Client: What surface of the target does this antibody cover?

Consultant: A patch made mostly of loops, with a few helical residues, on the protein with UniProt accession Q9LSS7. It offers exposed backbone for hydrogen bonding and a mix of aromatic, aliphatic and charged side chains.

Client: Here are the sequences.

Target: MGNTSDDDKILSYEDVVLRRSDLDILNGPIFLNDRVIEFYLSFLSTVHSSTTISLIPPSIAFWISNCPDTEYLKDFMKPLNLRDKDLLILPVNDNSNVEVAEGGLHWSLLVYYKEANTFVHHDSYMGVNRWSAKQLFKAVSPFVSNGDASYKECTDTPQQKNGYDCGVFLLATARVICEWFSSGGMKNRDELWFANVKETVPDLVNHLREEILALIKKLMSESVSK

Starting antibody Fv: VH: QVQLQESGPGLVKPSQTLSLTCSFSGFSLSNTSVGVGWIRQPSGKGLEWLAYINYDKAKSYNPSLKSRLTISKDTSKNQVSLKITSVTAADTAVYFCARVPASHFDYWGQGTLVTVSS VL: DIQMTQSTSSLSASVGDRVTITCRASQRITHNLAWYQQKPGKAVKLLIFGASSLQSGVPSRFSGSGSGTDYTLTISSLQQEDFATYFCQQSGSEPYTFGQGTKLEIK

Co-folded model of the target and the binder:
């Protein structure tokens, strides 16, 4: 019988290790995993290298949402220095929802913008992640705003038309918001990045898998030595 | 109050082109991140998805019918149109238009019957 | 293409009954499943989207559940206005496909 243990490492990027199976995920009409999402969020963190932006890894966001002990949460959150951040990018996952445990994962995006003191939830399958996003908002809000931040569901969020691209929408939306922030950010409290997301994300999601694949291959080539 | 209404020819001869129009109110393809789709139901049979067009002009068609289908929109008139070329008796059905907030259909028209008869 | 099967084409029940309608996909789908109610002479109504999310304005006696290939719509206490045909729909993959329908009739 064949040995199935050979999922070779193909790239180490920052704290993320990518494997051959991760390329297969990007190539197919397949749900994105935590590693691909963390990789691209880490890449965006490098591109938008600012001490005031924090792109939170999926594993960290999940742990924050599910920590049962408020004292333990305080100790965990302290070194993250979230009060010093002007923009937080937080992936939302519904894997704590028992109704969808076997039906697959759903990714969405929760964003905190300090100047507006507002958390905004972007869900490409509107309504599905509302509970999970609210739990993450409740867990994070005391550490950025003394618990008085507003919560907004963005109804203009581009909507997915299949069952596997929610992670691609998450990454595309995160990228557009980072670009918006790096270009100067808010001029109007009520508009924020919403128009940019609505206008840009649909075209971006059509090509983002290919773009990430090309990025990984470029980074693999640059890391090769004899 | 979101409302959609289909209009069509009622009777079409085989080999002709079937043209359908969906007129809607209570939302706009310029003001929302939604689309409009078409579904049909032959008498006594199940529902078959045909196509959608999104606010951003993205389109998709059922592959089994793609070569015969054209979907288009007129955002200023709040209308979406569907054309089906080279119709046969198999295209006899009630045709519905519906709003597509993601990939489900949250508001439907009442349907319009189209009969293809020689 | 993903085929959606509703194994029961007709179901008889009385007002007050708990009714369960099932839908099976020919291959694993994500949570992108919706349930619709159709009555003669009336517009089709969305009841459930995302397998378990209740559409605004739909009574709380309707609920949806399931994952993978097996999905259910439950009506916890049947009302007179609930006698209709019910369809499931998947959108995990295009083309979007519907079940054949389950007609719920008064006993």
């Amino acid at each position: 019988m064949g040995n199935t243990s050979d999922d070779d490492k193909i790239l180490s990027y920052e704290d993320v290790v990518l494997r051959r199976s991760d390329l297969d995920i990007l190539n197919g009409p397949i749900f994105l995993n935590d590693r691909v999402i963390e990789f691209y969020l880490s890449f965006l963190s490098t591109v938008h290298s600012s001490t005031t932006i924090s792109l939170i890894p999926p594993s960290i966001a999940f742990w924050i949402s599910n920590c049962p002990d408020t004292e333990y949460l305080k100790d965990f959150m302290k070194p993250l220095n979230l009060r010093d951040k002007d923009l937080l990018i937080l992936p939302v996952n519904d894997n704590s929802n028992v109704e969808v445990a076997e039906g697959g994962l759903h990714w969405s995006l929760l964003v905190y913008y300090k100047e507006a003191n507002t958390f905004v939830h972007h869900d490409s399958y509107m309504g599905v992640n509302r509970w999970s996003a609210k739990q993450l908002f409740k867990a994070v809000s005391p550490f950025v705003s003394n618990g008085d931040a507003s919560y907004k569901e963005c109804t203009d969020t581009p909507q997915q038309k299949n069952g596997y691209d929610c992670g691609v929408f998450l990454l595309a939306t995160a990228r557009v918001i980072c670009e918006w922030f790096s270009s100067g950010g808010m001029k109007n409290r009520d508009e924020l990045w919403f128009a940019n997301v609505k206008e840009t994300v649909p075209d971006l999601v059509n090509h983002l898998r290919e773009e990430i694949l090309a990025l990984i291959k470029k980074l693999m080539s640059e890391s090769v030595s004899k | 109050q979101v409302q959609l209404q289909e209009s069509g020819p009622g009777l079409v001869k085989p080999s002709q082109t079937l043209s359908l129009t969906c007129s809607f109110s209570g939302f706009s393809l310029s003001n929302t991140s939604v689309g409009v789709g078409w579904i049909r139901q032959p008498s006594g049979k199940g529902l078959e998805w045909l196509a959608y067009i999104n606010y951003d002009k993205a389109k998709s068609y059922n592959p089994s019918l793609k070569s015969r289908l054209t979907i288009s929109k007129d955002t200023s008139k709040n209308q979406v149109s569907l054309k089906i070329t080279s119709v046969t008796a198999a295209d006899t059905a009630v045709y519905f238009c519906a709003r597509v907030p993601a990939s489900h259909f949250d508001y439907w028209g009442q349907g319009t019957l189209v009969t293809v008869s020689s | 293409d993903i085929q959606m099967t509703q194994s029961t084409s007709s179901l008889s029940a009385s007002v007050g009954d708990r009714v369960t309608i099932t839908c099976r996909a020919s291959q694993r789908i994500t949570h992108n499943l919706a349930w619709y109610q159709q009555k003669p002479g009336k517009a089709v109504k969305l009841l459930i989207f995302g397998a378990s999310s209740l559409q605004s304005g739909v009574p709380s006696r309707f609920s949806g559940s399931g994952s993978g290939t097996d999905y259910t719509l439950t009506i916890s206490s049947l009302q007179q206005e609930d006698f209709a045909t019910y369809f499931c729909q998947q959108s995990g993959s295009e083309p979007y496909t519907f079940g054949q329908g389950t007609k719920l009739e008064i006993k």

How does the starting design sit on that patch?

Consultant: All the structures and binding outcomes we discuss come from computation, and none from measurement. Numbering runs sequentially along each chain, with no antibody scheme. Binder residues carry VH or VL, and the rest belong to the target.

Target K161 is surrounded by VH Y52, VH A102, VH S103 and VL Y96. Both chains meet target Y125, VL hydrogen bonds to the backbone of target G163, and VH reaches target D156, K198 and P202. Each round is compared with the template, meaning the best design so far.

Client: Round 1 changes T to R at position 32 of VH and T to V at position 30 of VL, in the first CDR of each chain. What happens?

Consultant: Predicted affinity is far lower, so the starting design stays the template. There, VH T32 only grazes target K198, while VL T30 rests against target G163 and hydrogen bonds to its backbone. Valine has threonine's shape without the hydroxyl, so it cannot make that bond. This may matter, but the variant has no reliable placement on the target, and the long, charged arginine could also be responsible.

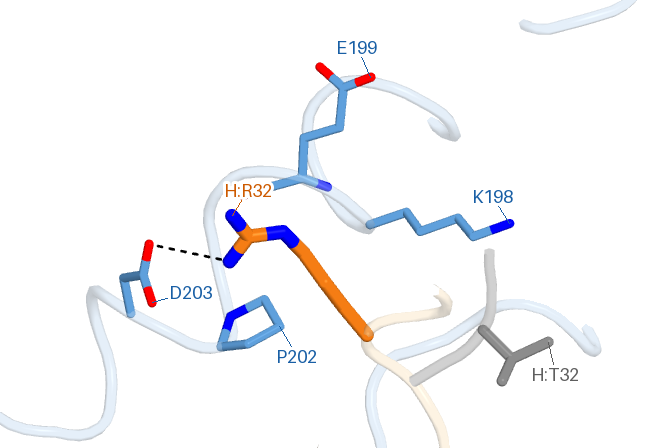
T to R at position 32 of VH, with the old binder laid onto the new pose, the old side chain gray, the new one orange, and target K198, E199, P202 and D203 blue. In every panel, a dashed line is a polar contact in that particular model; the text goes by what most predictions agree on, which may be fewer bonds.

Client: Round 2 changes F to W at position 49 of VL, in the framework. How does it fare?

Consultant: It gives a much lower predicted affinity and is dropped. VL F49 sits at the fringe of target M126 and G127, and with tryptophan no dependable binding arrangement emerges. Such a faint contact hardly explains the loss, though the double ring may be too bulky here.

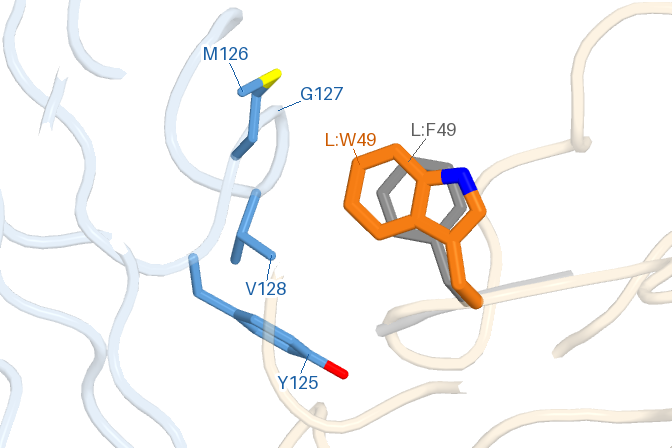
F to W at position 49 of VL, with target Y125, M126, G127 and V128.

Client: What about round 3, P to S at position 101 of VH, in CDR-H3, with T to V at position 30 of VL?

Consultant: Predicted affinity is again far lower, and neither change is kept. VH P101 only brushes target Q159 and K161, but its rigid ring may help shape the loop. The valine again removes the hydroxyl that bonds to target G163. Appearing in both poor pairs makes it a suspect, but it is never tried alone, and this complex is too uncertain to read.

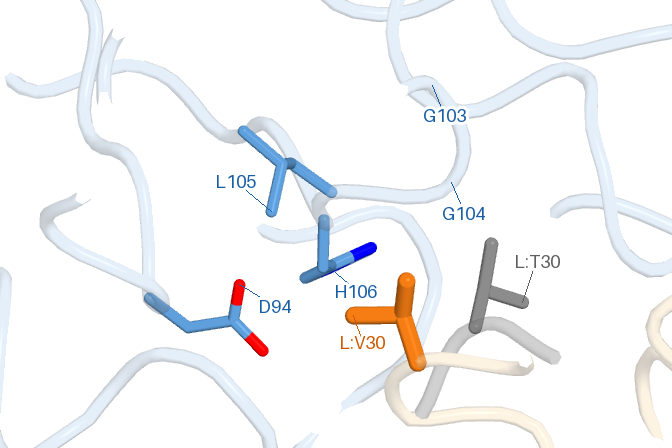
T to V at position 30 of VL, with the old binder laid onto the new pose and target D94, G103, G104, L105 and H106 shown.

Client: Round 4 changes F to Y at position 49 of VL. What is the result?

Consultant: Predicted affinity is higher, and this becomes the template. VL Y49 lies against target M126, which phenylalanine scarcely reaches, and VH P101, VH A102 and VH H104 also close around that methionine. Its flexible, nonpolar side chain suits rings and small aliphatic groups. Tyrosine seems to encourage this fit without tryptophan's bulk.

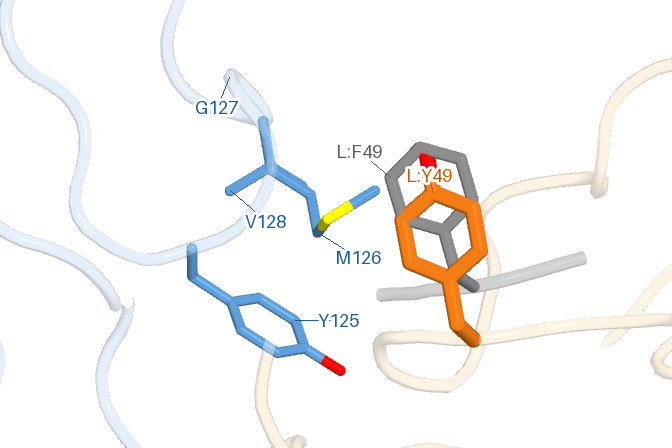
F to Y at position 49 of VL, with target Y125, M126, G127 and V128.

Client: Round 5 stays in VL, with Y to V at position 49 and, in CDR-L3, G to N at position 92. And the outcome?

Consultant: Predicted affinity is about the same, so the template stands. VL V49 gives up target M126 and only skims target Y125. VL N92 keeps glycine's backbone hydrogen bond with target G163. Elsewhere, the backbone of VH N31 bonds to target K198, and VL R28 forms a salt bridge with target E102. These gains may offset the lost ring.

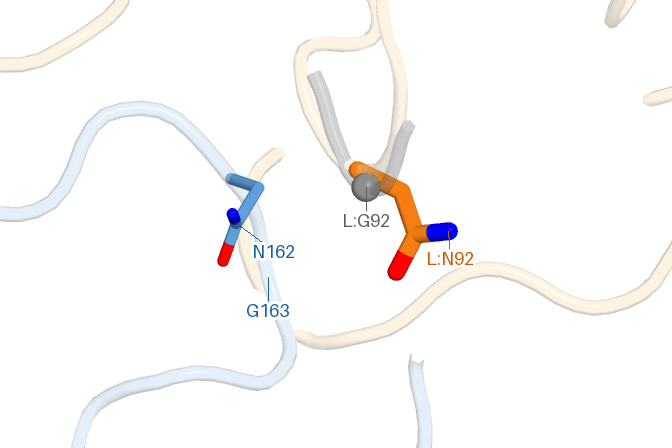
G to N at position 92 of VL, with target N162 and G163.

Client: Round 6 changes Y to H at position 96 of VL, also in CDR-L3. What follows?

Consultant: A far lower predicted affinity, so tyrosine stays. VL Y96 hydrogen bonds to the backbone of target K161, and the shorter histidine probably cannot span that distance. The variant cannot be placed with confidence, but as a lone change it shows how sensitive the prediction is to this position.

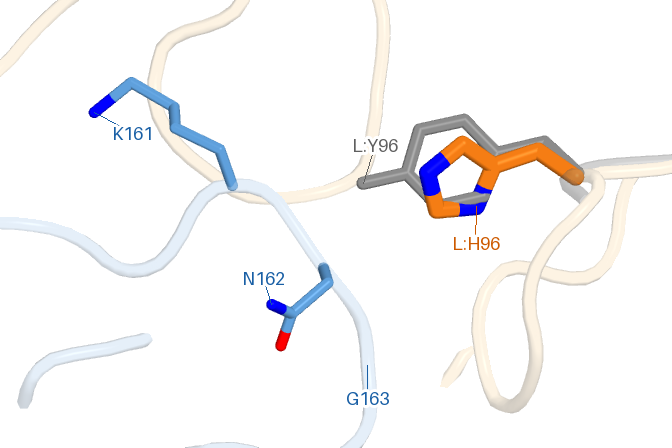
Y to H at position 96 of VL, with the old binder laid onto the new pose and target K161, N162 and G163 shown.

Client: Round 7 pairs Y to I at position 55 of VH, in CDR-H2, with N to L at position 32 of VL, in CDR-L1. How does that compare?

Consultant: Predicted affinity is much lower, and the template is unchanged. VH Y55 leans on target K198 and bonds to its backbone. VL N32 touches target Y125 and G163 and bonds to the backbone of target N162. Neither nonpolar replacement can make a side-chain hydrogen bond, and both alter the shape. With no trustworthy complex, I cannot divide the blame.

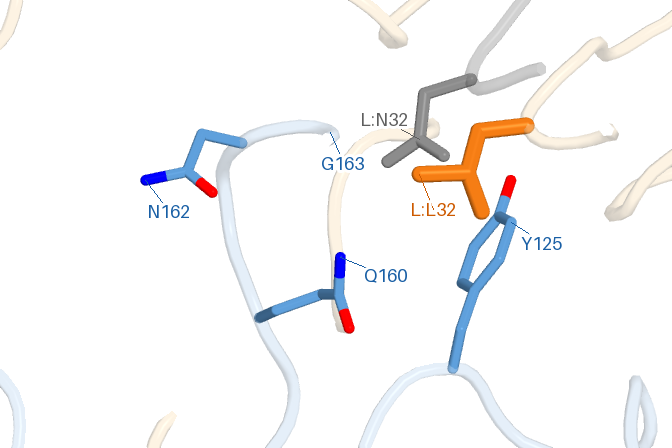
N to L at position 32 of VL, with target Y125, Q160, N162 and G163.

Client: Round 8 changes N to V at position 32 and S to N at position 91, both in VL. What happens?

Consultant: There is little difference in predicted affinity, and neither is carried forward. VL V32 still touches target Y125 and G163 without bonding to target N162, so that bond appears dispensable. In CDR-L3, VL N91 trades serine's backbone bond with target G163 for a hydrogen bond to target Y125.

Elsewhere, VH T32 gains a backbone bond to target K198 and VL T30 meets target G104, while CDR-H3 leaves target M126 and VH D56 approaches the like-charged target D203. Gains and losses plausibly cancel.

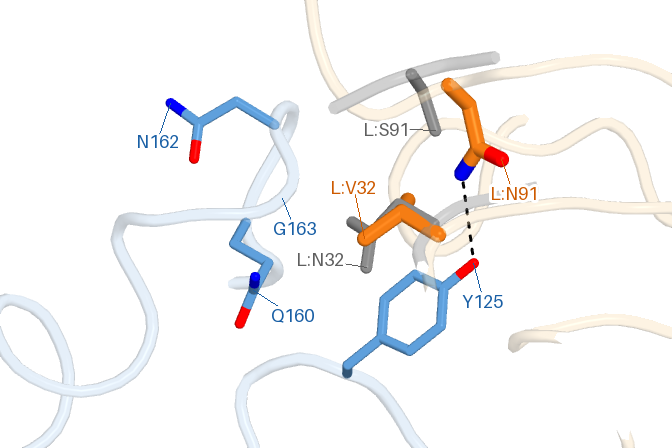
N to V at position 32 and S to N at position 91 of VL, with target Y125, Q160, N162 and G163.

Client: Round 9 has N to T at position 32 of VL and G to A at position 50 of VL, in CDR-L2. Where does it land?

Consultant: The pair has higher predicted affinity and enters the template. VL T32 stays against target Y125 and G163, losing the bond to target N162. VL A50 presses on target Y125, where glycine offers a backbone hydrogen bond. VH S103 now bonds to target Y125 and the VH V100 backbone to target K161, although VH A102, VH H104 and VL Y49 lose target M126. Compact side chains may suit the space around the target's tyrosine ring, but neither change can take sole credit.

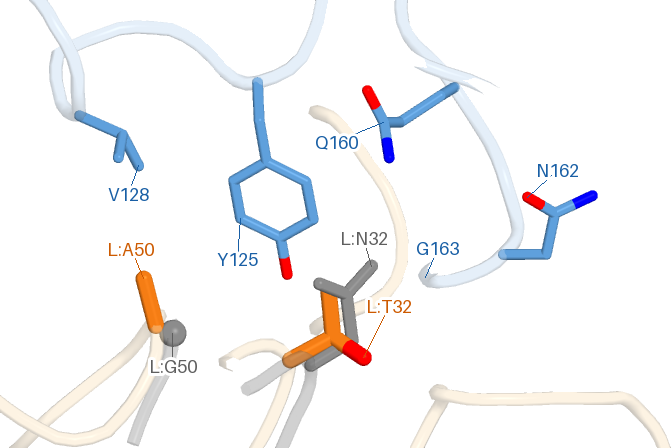
N to T at position 32 and G to A at position 50 of VL, with target Y125, V128, Q160, N162 and G163.

Client: Round 10 changes G to W at position 92 of VL. What does that do?

Consultant: Predicted affinity is higher, and the tryptophan joins the template. The backbone bond with target G163 survives, while the new ring lies against target F31, G163 and Y164. Covering this aromatic patch is the likely benefit, since glycine and asparagine make only the backbone bond.

CDR-H3 adjusts too. VH A102 gains contact with target M126 and Q159, and VH H104 with target M126. VH V100 loses its bond to target K161, and VH S103 and VH H104 lose theirs to target Y125.

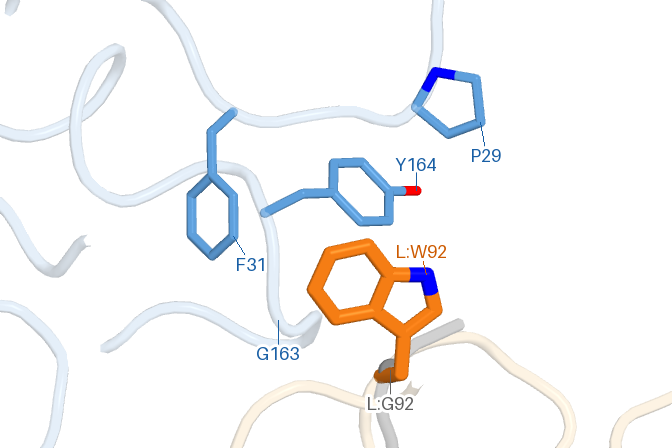
G to W at position 92 of VL, with target P29, F31, G163 and Y164.

Client: Round 11 combines A to E at position 102 of VH with L to W at position 33 of VL, in CDR-L1. How does it fare?

Consultant: Its predicted affinity is far lower, so both are dropped. VH A102 nestles among target Y125, M126 and Q159, with its backbone bonded to target K161. Glutamate would bring bulk and charge into that snug spot. VL L33 hardly reaches target Y125, and this position usually faces into the antibody, where tryptophan could distort the loop. Either might explain why no convincing complex appears.

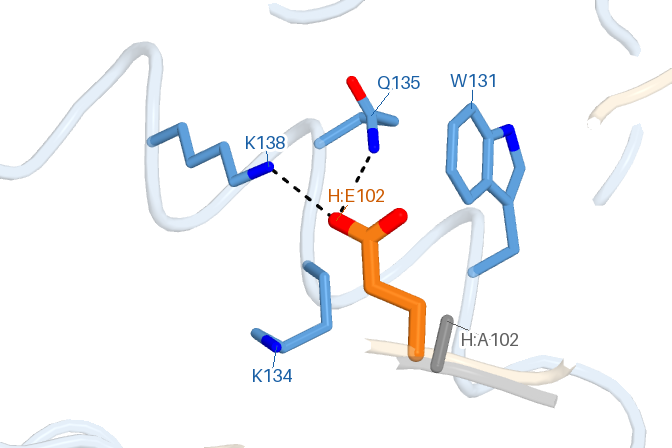
A to E at position 102 of VH, with the old binder laid onto the new pose and target W131, K134, Q135 and K138 shown.

Client: Round 12 changes N to V at position 31 of VH and H to R at position 31 of VL, in each chain's first CDR. What is the result?

Consultant: Slightly higher predicted affinity, enough to make this the template. Before, VH N31 is only marginally in touch with target D156 and K198, as is VL H31 with target Y125. Now the VH V31 backbone bonds to target K198. VL R31 forms a salt bridge with target D94, lies along target V100 and bonds to the backbone of target A101. The VL G68 backbone also bonds to target E102, while VL T32 loses target G163. A long, positive side chain suits this acidic stretch, though the small gain belongs to the pair.

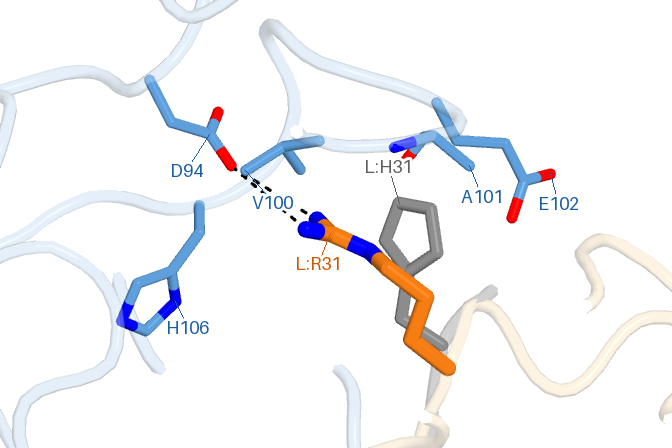
H to R at position 31 of VL, with target D94, V100, A101, E102 and H106.

Client: Round 13 changes T to H at position 32 and S to M at position 103, both in VH. And the outcome?

Consultant: Predicted affinity is essentially level, and the template holds. VH H32, like threonine, stays at the margin of target D156 and K198. VH M103 extends serine's contact with target K161 to target Y125, Q160, N162 and G163. VH S30 adds a backbone bond to target K198, VH Y55 meets target P202, and VL T32 regains target G163. The contacts do not explain why all this brings no gain.

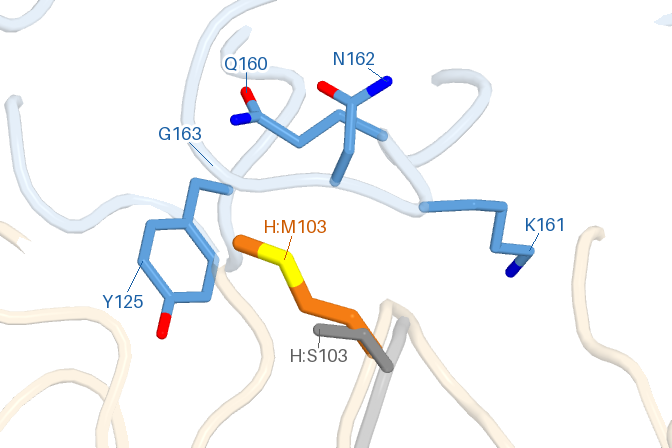
S to M at position 103 of VH, with target Y125, Q160, K161, N162 and G163.

Client: Round 14 changes D to Y at position 56 of VH, in CDR-H2. What happens?

Consultant: Predicted affinity is lower, so aspartate stays. VH D56 touches target P202, and tyrosine extends this to target D203. VH Y55 also gains target P202, and VL T32 gains target G163. However, VH S33 moves its hydrogen bond from the backbone of target D156 to that of target T157. The larger ring may nudge VH out of a better seating, but that is an inference.

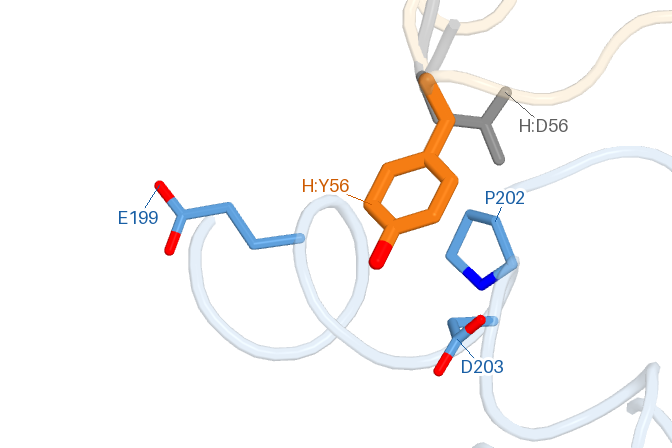
D to Y at position 56 of VH, with target E199, P202 and D203.

Client: Round 15 changes V to K at position 31 of VH. How does it compare?

Consultant: It leaves predicted affinity about where it is, and valine is retained. Both residues bond to target K198 through their backbone, which may be why the side chain matters little. New contacts from VH S30 to target K198, VL T30 to target L105 and VL T32 to target G163 bring no clear benefit.

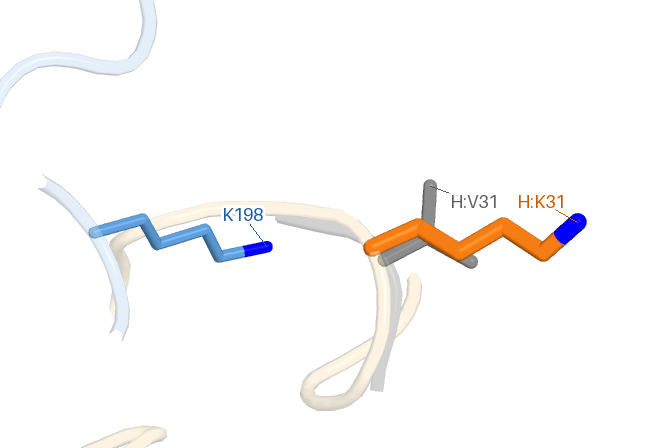
V to K at position 31 of VH, with target K198.

Client: Which design is best overall?

Consultant: The template from round 12, whose predicted affinity is far higher than the start's and whose modelled interface is confident. It carries VH V31, VL R31, VL T32, VL Y49, VL A50 and VL W92.

Its sequence: VH: QVQLQESGPGLVKPSQTLSLTCSFSGFSLSVTSVGVGWIRQPSGKGLEWLAYINYDKAKSYNPSLKSRLTISKDTSKNQVSLKITSVTAADTAVYFCARVPASHFDYWGQGTLVTVSS VL: DIQMTQSTSSLSASVGDRVTITCRASQRITRTLAWYQQKPGKAVKLLIYAASSLQSGVPSRFSGSGSGTDYTLTISSLQQEDFATYFCQQSWSEPYTFGQGTKLEIK

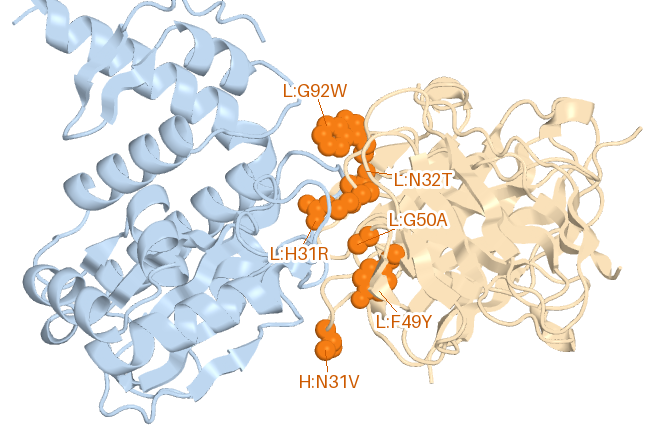
The whole final complex, with the target pale blue, the binder pale orange and the side chains that differ from the start as orange spheres.

Client: So what does this target want from a binder?

Consultant: The predictions favor hydrogen bonds to the target backbone at K161 and G163, with close packing around them. The clearest evidence comes from lone changes: tyrosine at VL 96 to reach target K161, tryptophan at VL 92 to cover target F31 and Y164, and tyrosine at VL 49 beside target M126.

Paired changes suggest, less firmly, compact residues at VL 32 and VL 50 against target Y125, and arginine at VL 31 facing target D94. They also support keeping threonine at VL 30, tyrosine at VH 55, proline at VH 101 and a small, neutral residue at VH 102. There seems to be more freedom at VH 31 and VH 103.

The predictions disfavor tryptophan at VL 49, histidine at VL 96 and tyrosine at VH 56. They reward added bulk on the target's aromatic patch, but extra contact elsewhere does not reliably raise predicted affinity.